The chemical problem at this site is how to fit a small protein against a surface crowded with arginines. The target is an ErfK/YbiS/YcfS/YnhG family protein from Hyphomicrobiales, possibly a single domain of it. Its strands and loops present long, positively charged side chains among nonpolar ones, and each arginine offers both a charged tip for pairing and a hydrocarbon stem for packing. The binder is a 65-residue minibinder. All structures here are computed models, and every outcome is a prediction drawn from them, with nothing measured.

Target sequence: MLPAAPIQRRRSSAKLVVRALNAASQRGYLVFGPFRVPCALGRGGVKALKREGDMATPRGRFRLRGVVYNSDRGTRPRTALMLRRLRRTDGWCDTPSDRNYNRFVSLPYPKSAERLWREDAVYDIIIVLGYNDVPRIRNRGSAIFIHLARPGFLPTEGCVALRGGDLLRVLQAATRRSEIIIEI

Starting binder sequence: MKEKRIELLREIFEAAKKNGMLSEDEEFDEEEYLAGDKDSAEDLLIFFPDYAPDDFDYEEFIKEQ

In silico complex, binder last:
């Protein structure tokens, strides 16, 4: 029987891989370890060269930067990833010309920024993906997350959306070295 | 030189804790940053930009590693 505080092993497990049926698909599957779970994708499908506002999920390989969670509506999720508490004033700037493009900002903000504390709870848990963030390229898109799916698995504006239980499984499986691969 | 870099990252981390953005039981892991893992520094700087100095050159800081 293992000790009460077992050594956390580095996984040689499968990466996080999103597979869409084709470039126009608004749904796919996320594969990680033994799991294959449904996900919702961008209304604009999956694109290698996305632009701000095209509603597409980017194709590529992206780091899991960390987790934002709403402590007002849920318990702190268990994960090896960096955890940030969501504040009611948290925004994410999506103005391509702004010095804070594709970054956290405090609301109110003088440029366009998405409010992260939402009433509909889809951002109660967010995994921030390393898309177009180091370096940033104006107008190549912003605010690409893994978040909670809306009822009916409605298409996103470019994020990857999961059912709550599946998102928690991803958080438990992820390490500080984890990446997501989004492919067709 | 690396000590100044780590101290800056620690200051950002501790400011985030003081302001309730990180849980009080989160601990700054120096070994994460001593190993020269620029991804970890990037994660921290992306997550807590408000606590970096105003004249901080994020891009140059990352490139120097």
């Amino acid at each position: 029987m293992l000790p009460a505080a077992p050594i956390q092993r580095r996984r040689s497990s499968a990466k996080l891989v999103v597979r869409a049926l084709n470039a126009a698909s608004q749904r796919g599957y996320l594969v990680f370890g033994p799991f294959r779970v449904p996900c919702a994708l961008g209304r604009g499908g999956v694109k290698a060269l996305k632009r701000e506002g095209d509603m597409a999920t980017p194709r590529g390989r992206f780091r899991l930067r960390g987790v934002v969670y709403n402590s007002d509506r849920g318990t702190r999720p268990r994960t090896a990833l960096m955890l940030r508490r969501l504040r009611r004033t948290d925004g994410w700037c999506d103005t391509p010309s702004d010095r804070n493009y594709n970054r956290f900002v405090s609301l109110p903000y003088p440029k366009s920024a998405e409010r992260l504390w939402r009433e509909d709870a889809v951002y109660d848990i967010i995994i921030v993906l390393g898309y177009n963030d180091v370096p940033r390229i104006r107008n190549r898109g912003s605010a690409i997350f893994i978040h909670l799916a809306r009822p009916g698995f409605l298409p996103t504006e470019g994020c990857v959306a999961l059912r709550g239980g599946d998102l928690l499984r991803v958080l438990q499986a992820a390490t500080r070295r984890s990446e997501i691969i989004i492919e067709i | 030189m690396k000590e100044k870099r780590i101290e800056l990252l620690r200051e950002i981390f501790e400011a985030a804790k003081k302001n309730g953005m990180l849980s009080e039981d989160e601990e700054f892991d120096e070994e994460e940053y001593l190993a020269g893992d620029k991804d970890s520094a990037e994660d921290l700087l992306i997550f807590f930009p408000d606590y970096a100095p105003d004249d901080f050159d994020y891009e140059e800081f990352i490139k120097e590693q």

The starting design, which serves as the current lead, meets the target mainly through helix 3 and the loop after helix 1.

K18E, in binder helix 1, ranks about the same as the current lead. Neither lysine nor glutamate keeps a steady contact with the target, so this charge reversal appears too remote to matter. It is not kept.

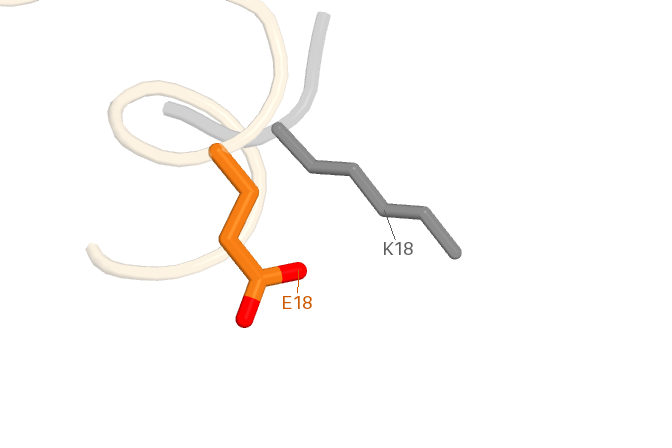
K18E, with the old side chain in gray and the new one in orange; target residues, blue in the close-ups, are too distant to be drawn here. Dashes in these pictures mark polar contacts in a single prediction; the text goes by what most predictions agree on, which may be fewer bonds.

F47Q, in helix 3, leaves the ranking essentially unchanged. The phenylalanine lies across target R65 through V68, M82, R84, F104 and V128. Glutamine touches G66 and M82, preserves the backbone hydrogen bond to R84, and hydrogen-bonds to the backbone of target V67 and M82, while binder I46 gains contact with target R103. These gains may offset the loss of the ring. F47 stays.

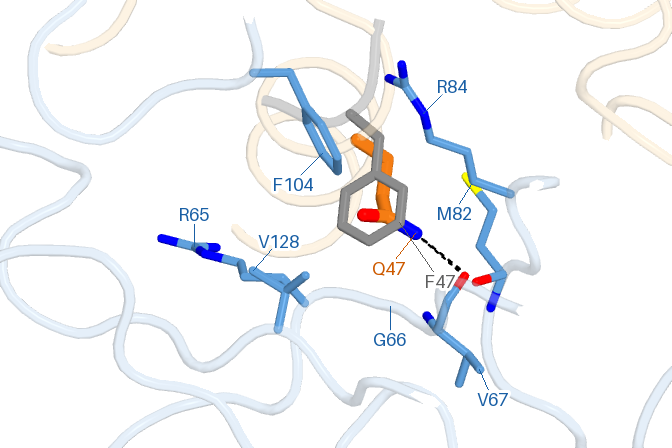
F47Q with target R65, G66, V67, M82, R84, F104 and V128.

M21I, in the binder loop, ranks worse. Both side chains rest against target R84 and R87, and the backbone hydrogen bond with R85 survives, so the contacts do not explain the drop. Methionine is retained.

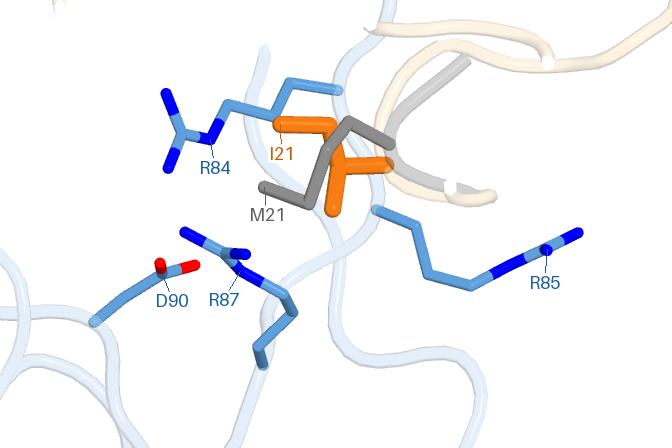
M21I beside target R84, R85, R87 and D90.

D39G and E42R, made together in helix 3, also rank worse. In the current lead, D39 forms a salt bridge with target R63, while E42 forms one with R65 and touches V134. The changed design cannot be placed on the target with confidence. Removing both acids and adding a positive charge beside arginines plausibly disrupts the fit, but neither change can be blamed alone, and both are dropped.

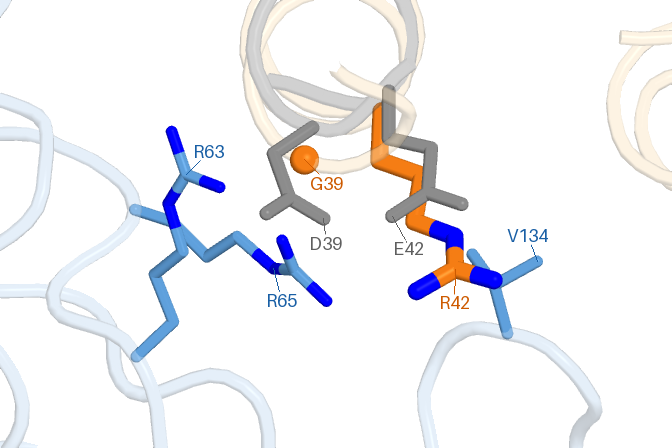
D39G and E42R near target R63, R65 and V134.

With S23Q, in the loop, the ranking holds level. Serine only grazes target R76, whereas the longer glutamine lies against R76 and L83. Binder E26 loses its salt bridge to R76, however, which may cancel the gain. The change is set aside.

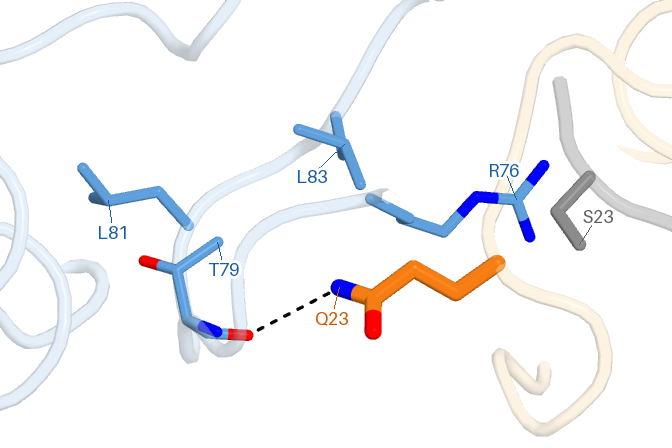
S23Q with target R76, T79, L81 and L83.

S23D combined with F47L ranks better. Aspartate turns the glancing contact with target R76 into packing and a salt bridge. Leucine covers less ground than phenylalanine but keeps target G66, M82 and the backbone hydrogen bond to R84, and binder I46 again reaches target R103. The new charge pair, the smaller nonpolar side chain or both could be responsible. This design becomes the current lead, carrying both changes.

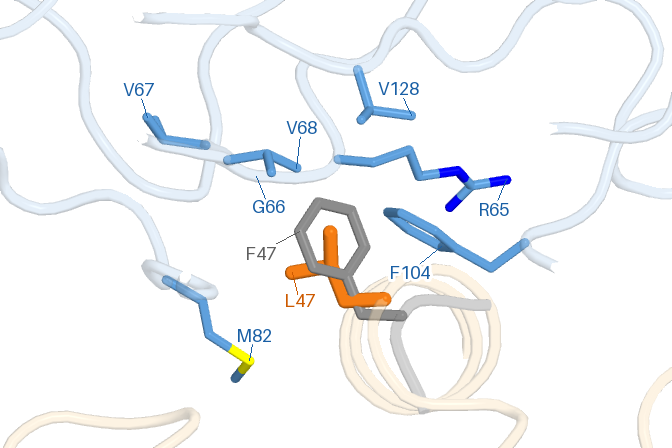
F47L with target R65, G66, V67, V68, M82, F104 and V128.

E26Y, in the loop, makes no real difference to the ranking. In the current lead, E26 has no steady partner. Tyrosine lies against target R76 and hydrogen-bonds to the backbone of L83, and binder F13 and E42 gain packing on target M82 and R65, respectively. Binder G20 loses its backbone hydrogen bond to target R85, so the result looks like an even trade. E26 remains.

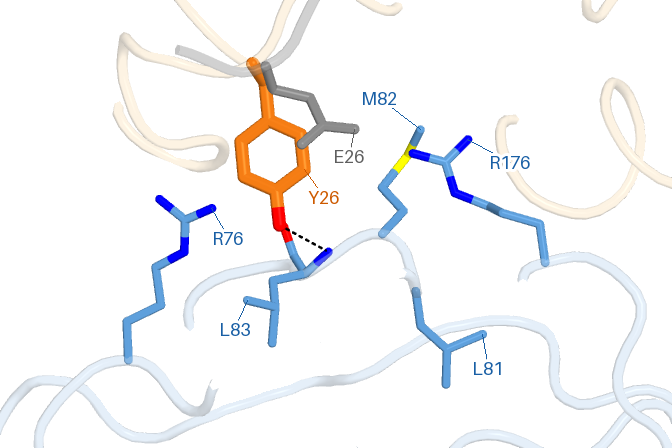
E26Y among target R76, L81, M82, L83 and R176.

I46M, in helix 3, ranks on a par with the current lead. Methionine keeps the isoleucine's contacts with target R65, R103 and D133 and extends to V134. Either nonpolar side chain seems adequate against these neighbors, and isoleucine stays.

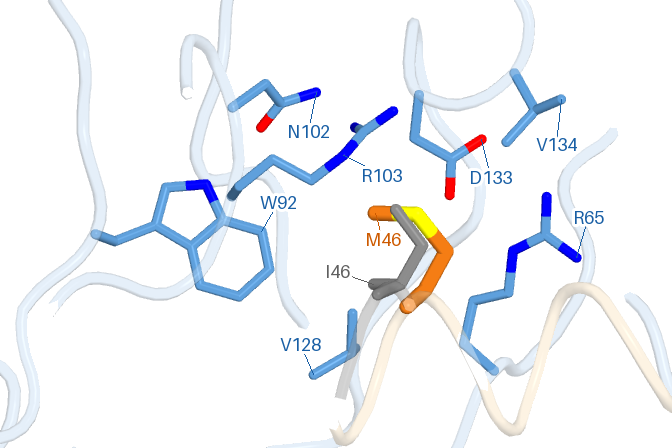
I46M with target R65, W92, N102, R103, V128, D133 and V134.

E42I, in helix 3, ranks better. It gives up the glutamate's salt bridge to target R65 and instead packs against R65 while still touching V134. Binder D39 switches its salt bridge from target R63 to R65, binder F13 and E59 reach target M82 and P135, and binder I62 loses V134. A likely reading is that isoleucine suits the arginine stem and neighboring valine while other acids satisfy the charge. The change joins the current lead.

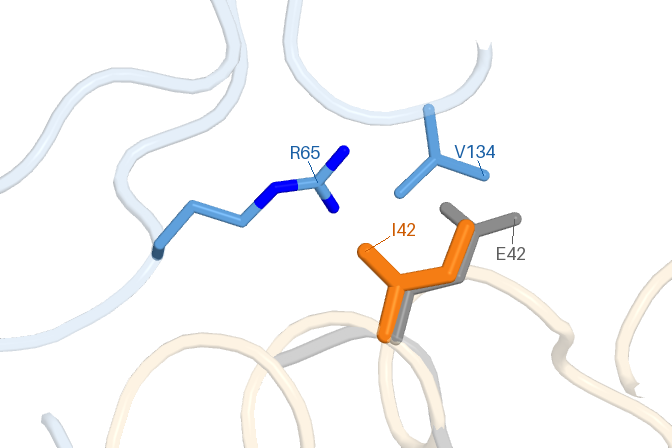
E42I against target R65 and V134.

The design with L47N ranks worse. Asparagine keeps target M82 and the backbone hydrogen bond to R84, and adds a hydrogen bond to the backbone of R65, but it loses G66. Binder F13 leaves target M82, while binder I62 regains V134. Polarity alone is an incomplete explanation, since glutamine is tolerated here in the starting design. Asparagine may be too short to pack well enough to repay burying its amide. Leucine is kept.

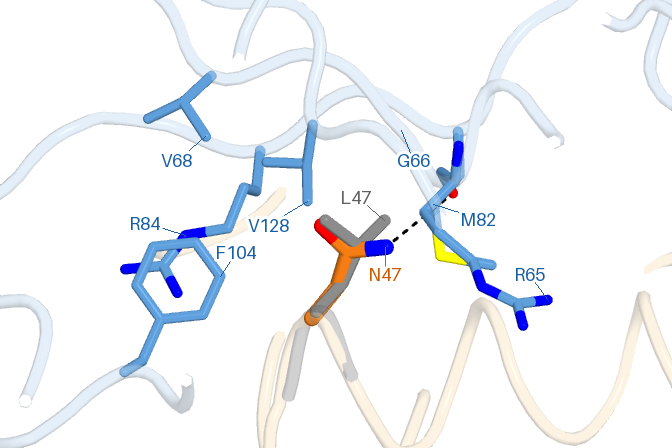
L47N with target R65, G66, V68, M82, R84, F104 and V128.

M21D ranks level with the current lead. Packing against target R84 and R87 gives way to a salt bridge with R87, the backbone hydrogen bond with R85 persists, and binder I62 touches target V134. Charge pairing apparently substitutes for packing here without improving on it, and M21 stays.

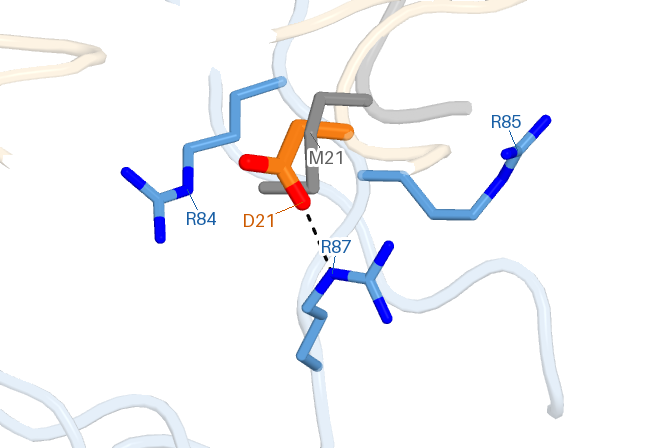
M21D near target R84, R85 and R87.

Y58F, in helix 4, does not move the ranking appreciably. Without its hydroxyl, the ring contacts target V134 in place of R103. Binder I62 also meets V134, and binder E59 loses target P135. The hydroxyl seems dispensable, but removing it brings no advantage, so tyrosine remains.

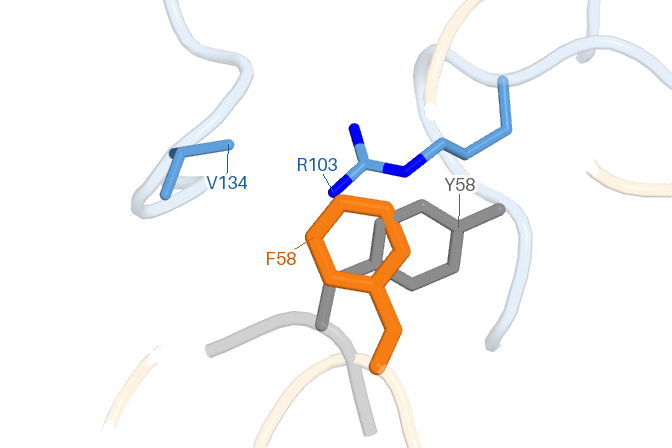
Y58F with target R103 and V134.

G20E in the loop, together with F48D in helix 3, ranks worse. The binder shifts on the target. Position 20 trades its backbone hydrogen bond to target R85 for one to R76, and binder M21 moves its backbone pairing from target R85 to L83 and loses R84. D48 still touches target R84 and forms a salt bridge with R87, but the phenylalanine's contact with M82 is gone, as is that of binder F13. Losing the flexible glycine, the ring or both could unseat the binder. Neither change is carried forward.

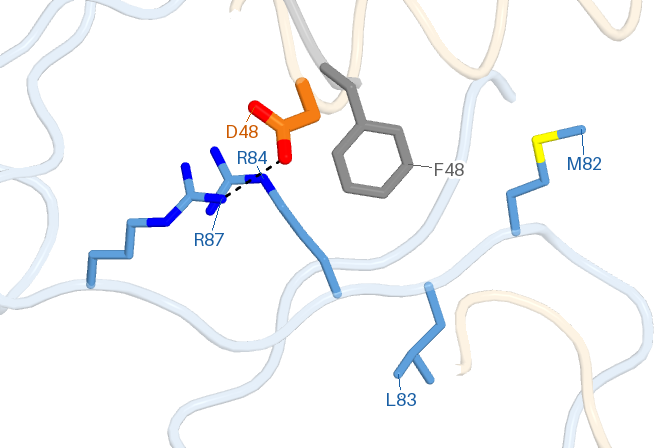
F48D with target M82, L83, R84 and R87.

P49Y, in helix 3, ranks better. Proline touches target F104, whereas tyrosine reaches N100 and R103, packing on both and hydrogen-bonding to N100. Binder L47 gains packing on target L83 and R84, and D39 returns from target R65 to R63, although binder F13 and D23 lose some packing. A large ring with a polar tip plausibly suits this polar edge, and replacing proline may also let the helix settle differently. This design is now the current lead.

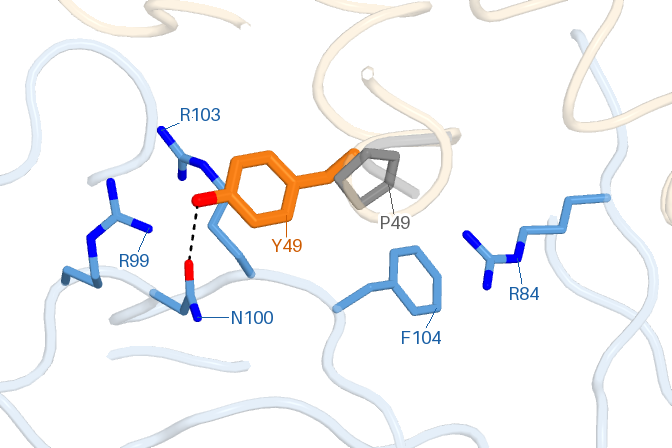
P49Y with target R84, R99, N100, R103 and F104.

M21V ranks about the same. Valine keeps the backbone hydrogen bond with target R85 and packs on R84 and R87, where methionine now lies on R85 and R87. Binder N19 gains a backbone hydrogen bond to target R87, while binder D50 and Y51 lose their interactions with that arginine and L47 leaves target L83. Valine is branched like isoleucine, so branching alone does not account for the earlier M21I result, obtained in a different background. Methionine stays.

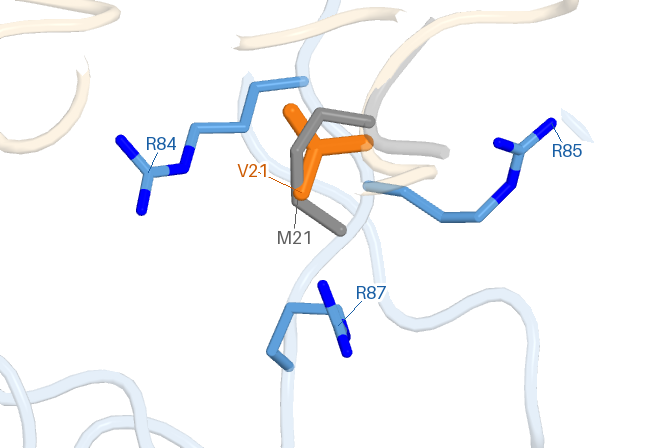
M21V beside target R84, R85 and R87.

The best design overall carries S23D, E42I, F47L and P49Y. It ranks far better than the start, and its interface is predicted with confidence.

Final binder sequence: MKEKRIELLREIFEAAKKNGMLDEDEEFDEEEYLAGDKDSAIDLLILFYDYAPDDFDYEEFIKEQ

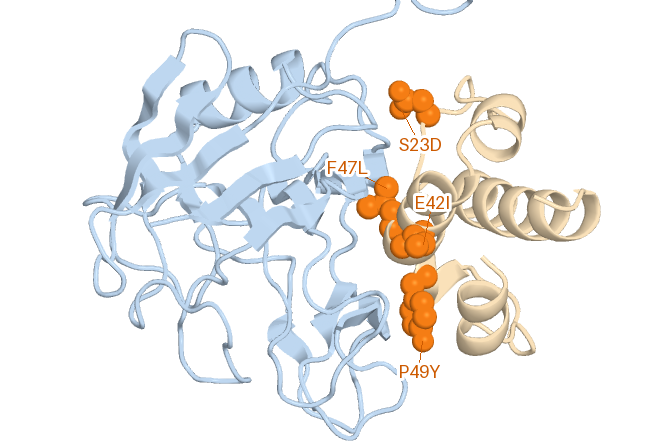
The whole final complex, with the target in pale blue, the binder in pale orange and side chains that differ from the start as orange spheres.

For this target, the predictions favor a helix with a nonpolar face bordered by acids. Binder L44, L47 and F48 gather on target M82, while I42 and I46 lie along target R65, reaching V134 and R103, respectively. Isoleucine is preferred to glutamate at position 42, and methionine serves as well as isoleucine at 46. Position 47 does not need an aromatic ring, though leucine's improvement comes only in combination with S23D. At 49, tyrosine is favored, adding packing and a hydrogen bond at target N100.

Around this core, the modeled acids meet arginine tips: binder D23 and E26 at target R76, D39 at R63, D43 at R63 and R65, D50 at R84 and R87, and E59 at R136. Binder residues 20 to 22 hold target R85 through backbone hydrogen bonds, and the side chain at 21 can be methionine, valine or aspartate.

The predictions disfavor isoleucine at 21, asparagine at 47, and the paired changes D39G with E42R and G20E with F48D. Extra negative charge alone is not enough on this basic surface. The favored design puts acids where they can reach an arginine while preserving the nonpolar packing and the loop's backbone pairing.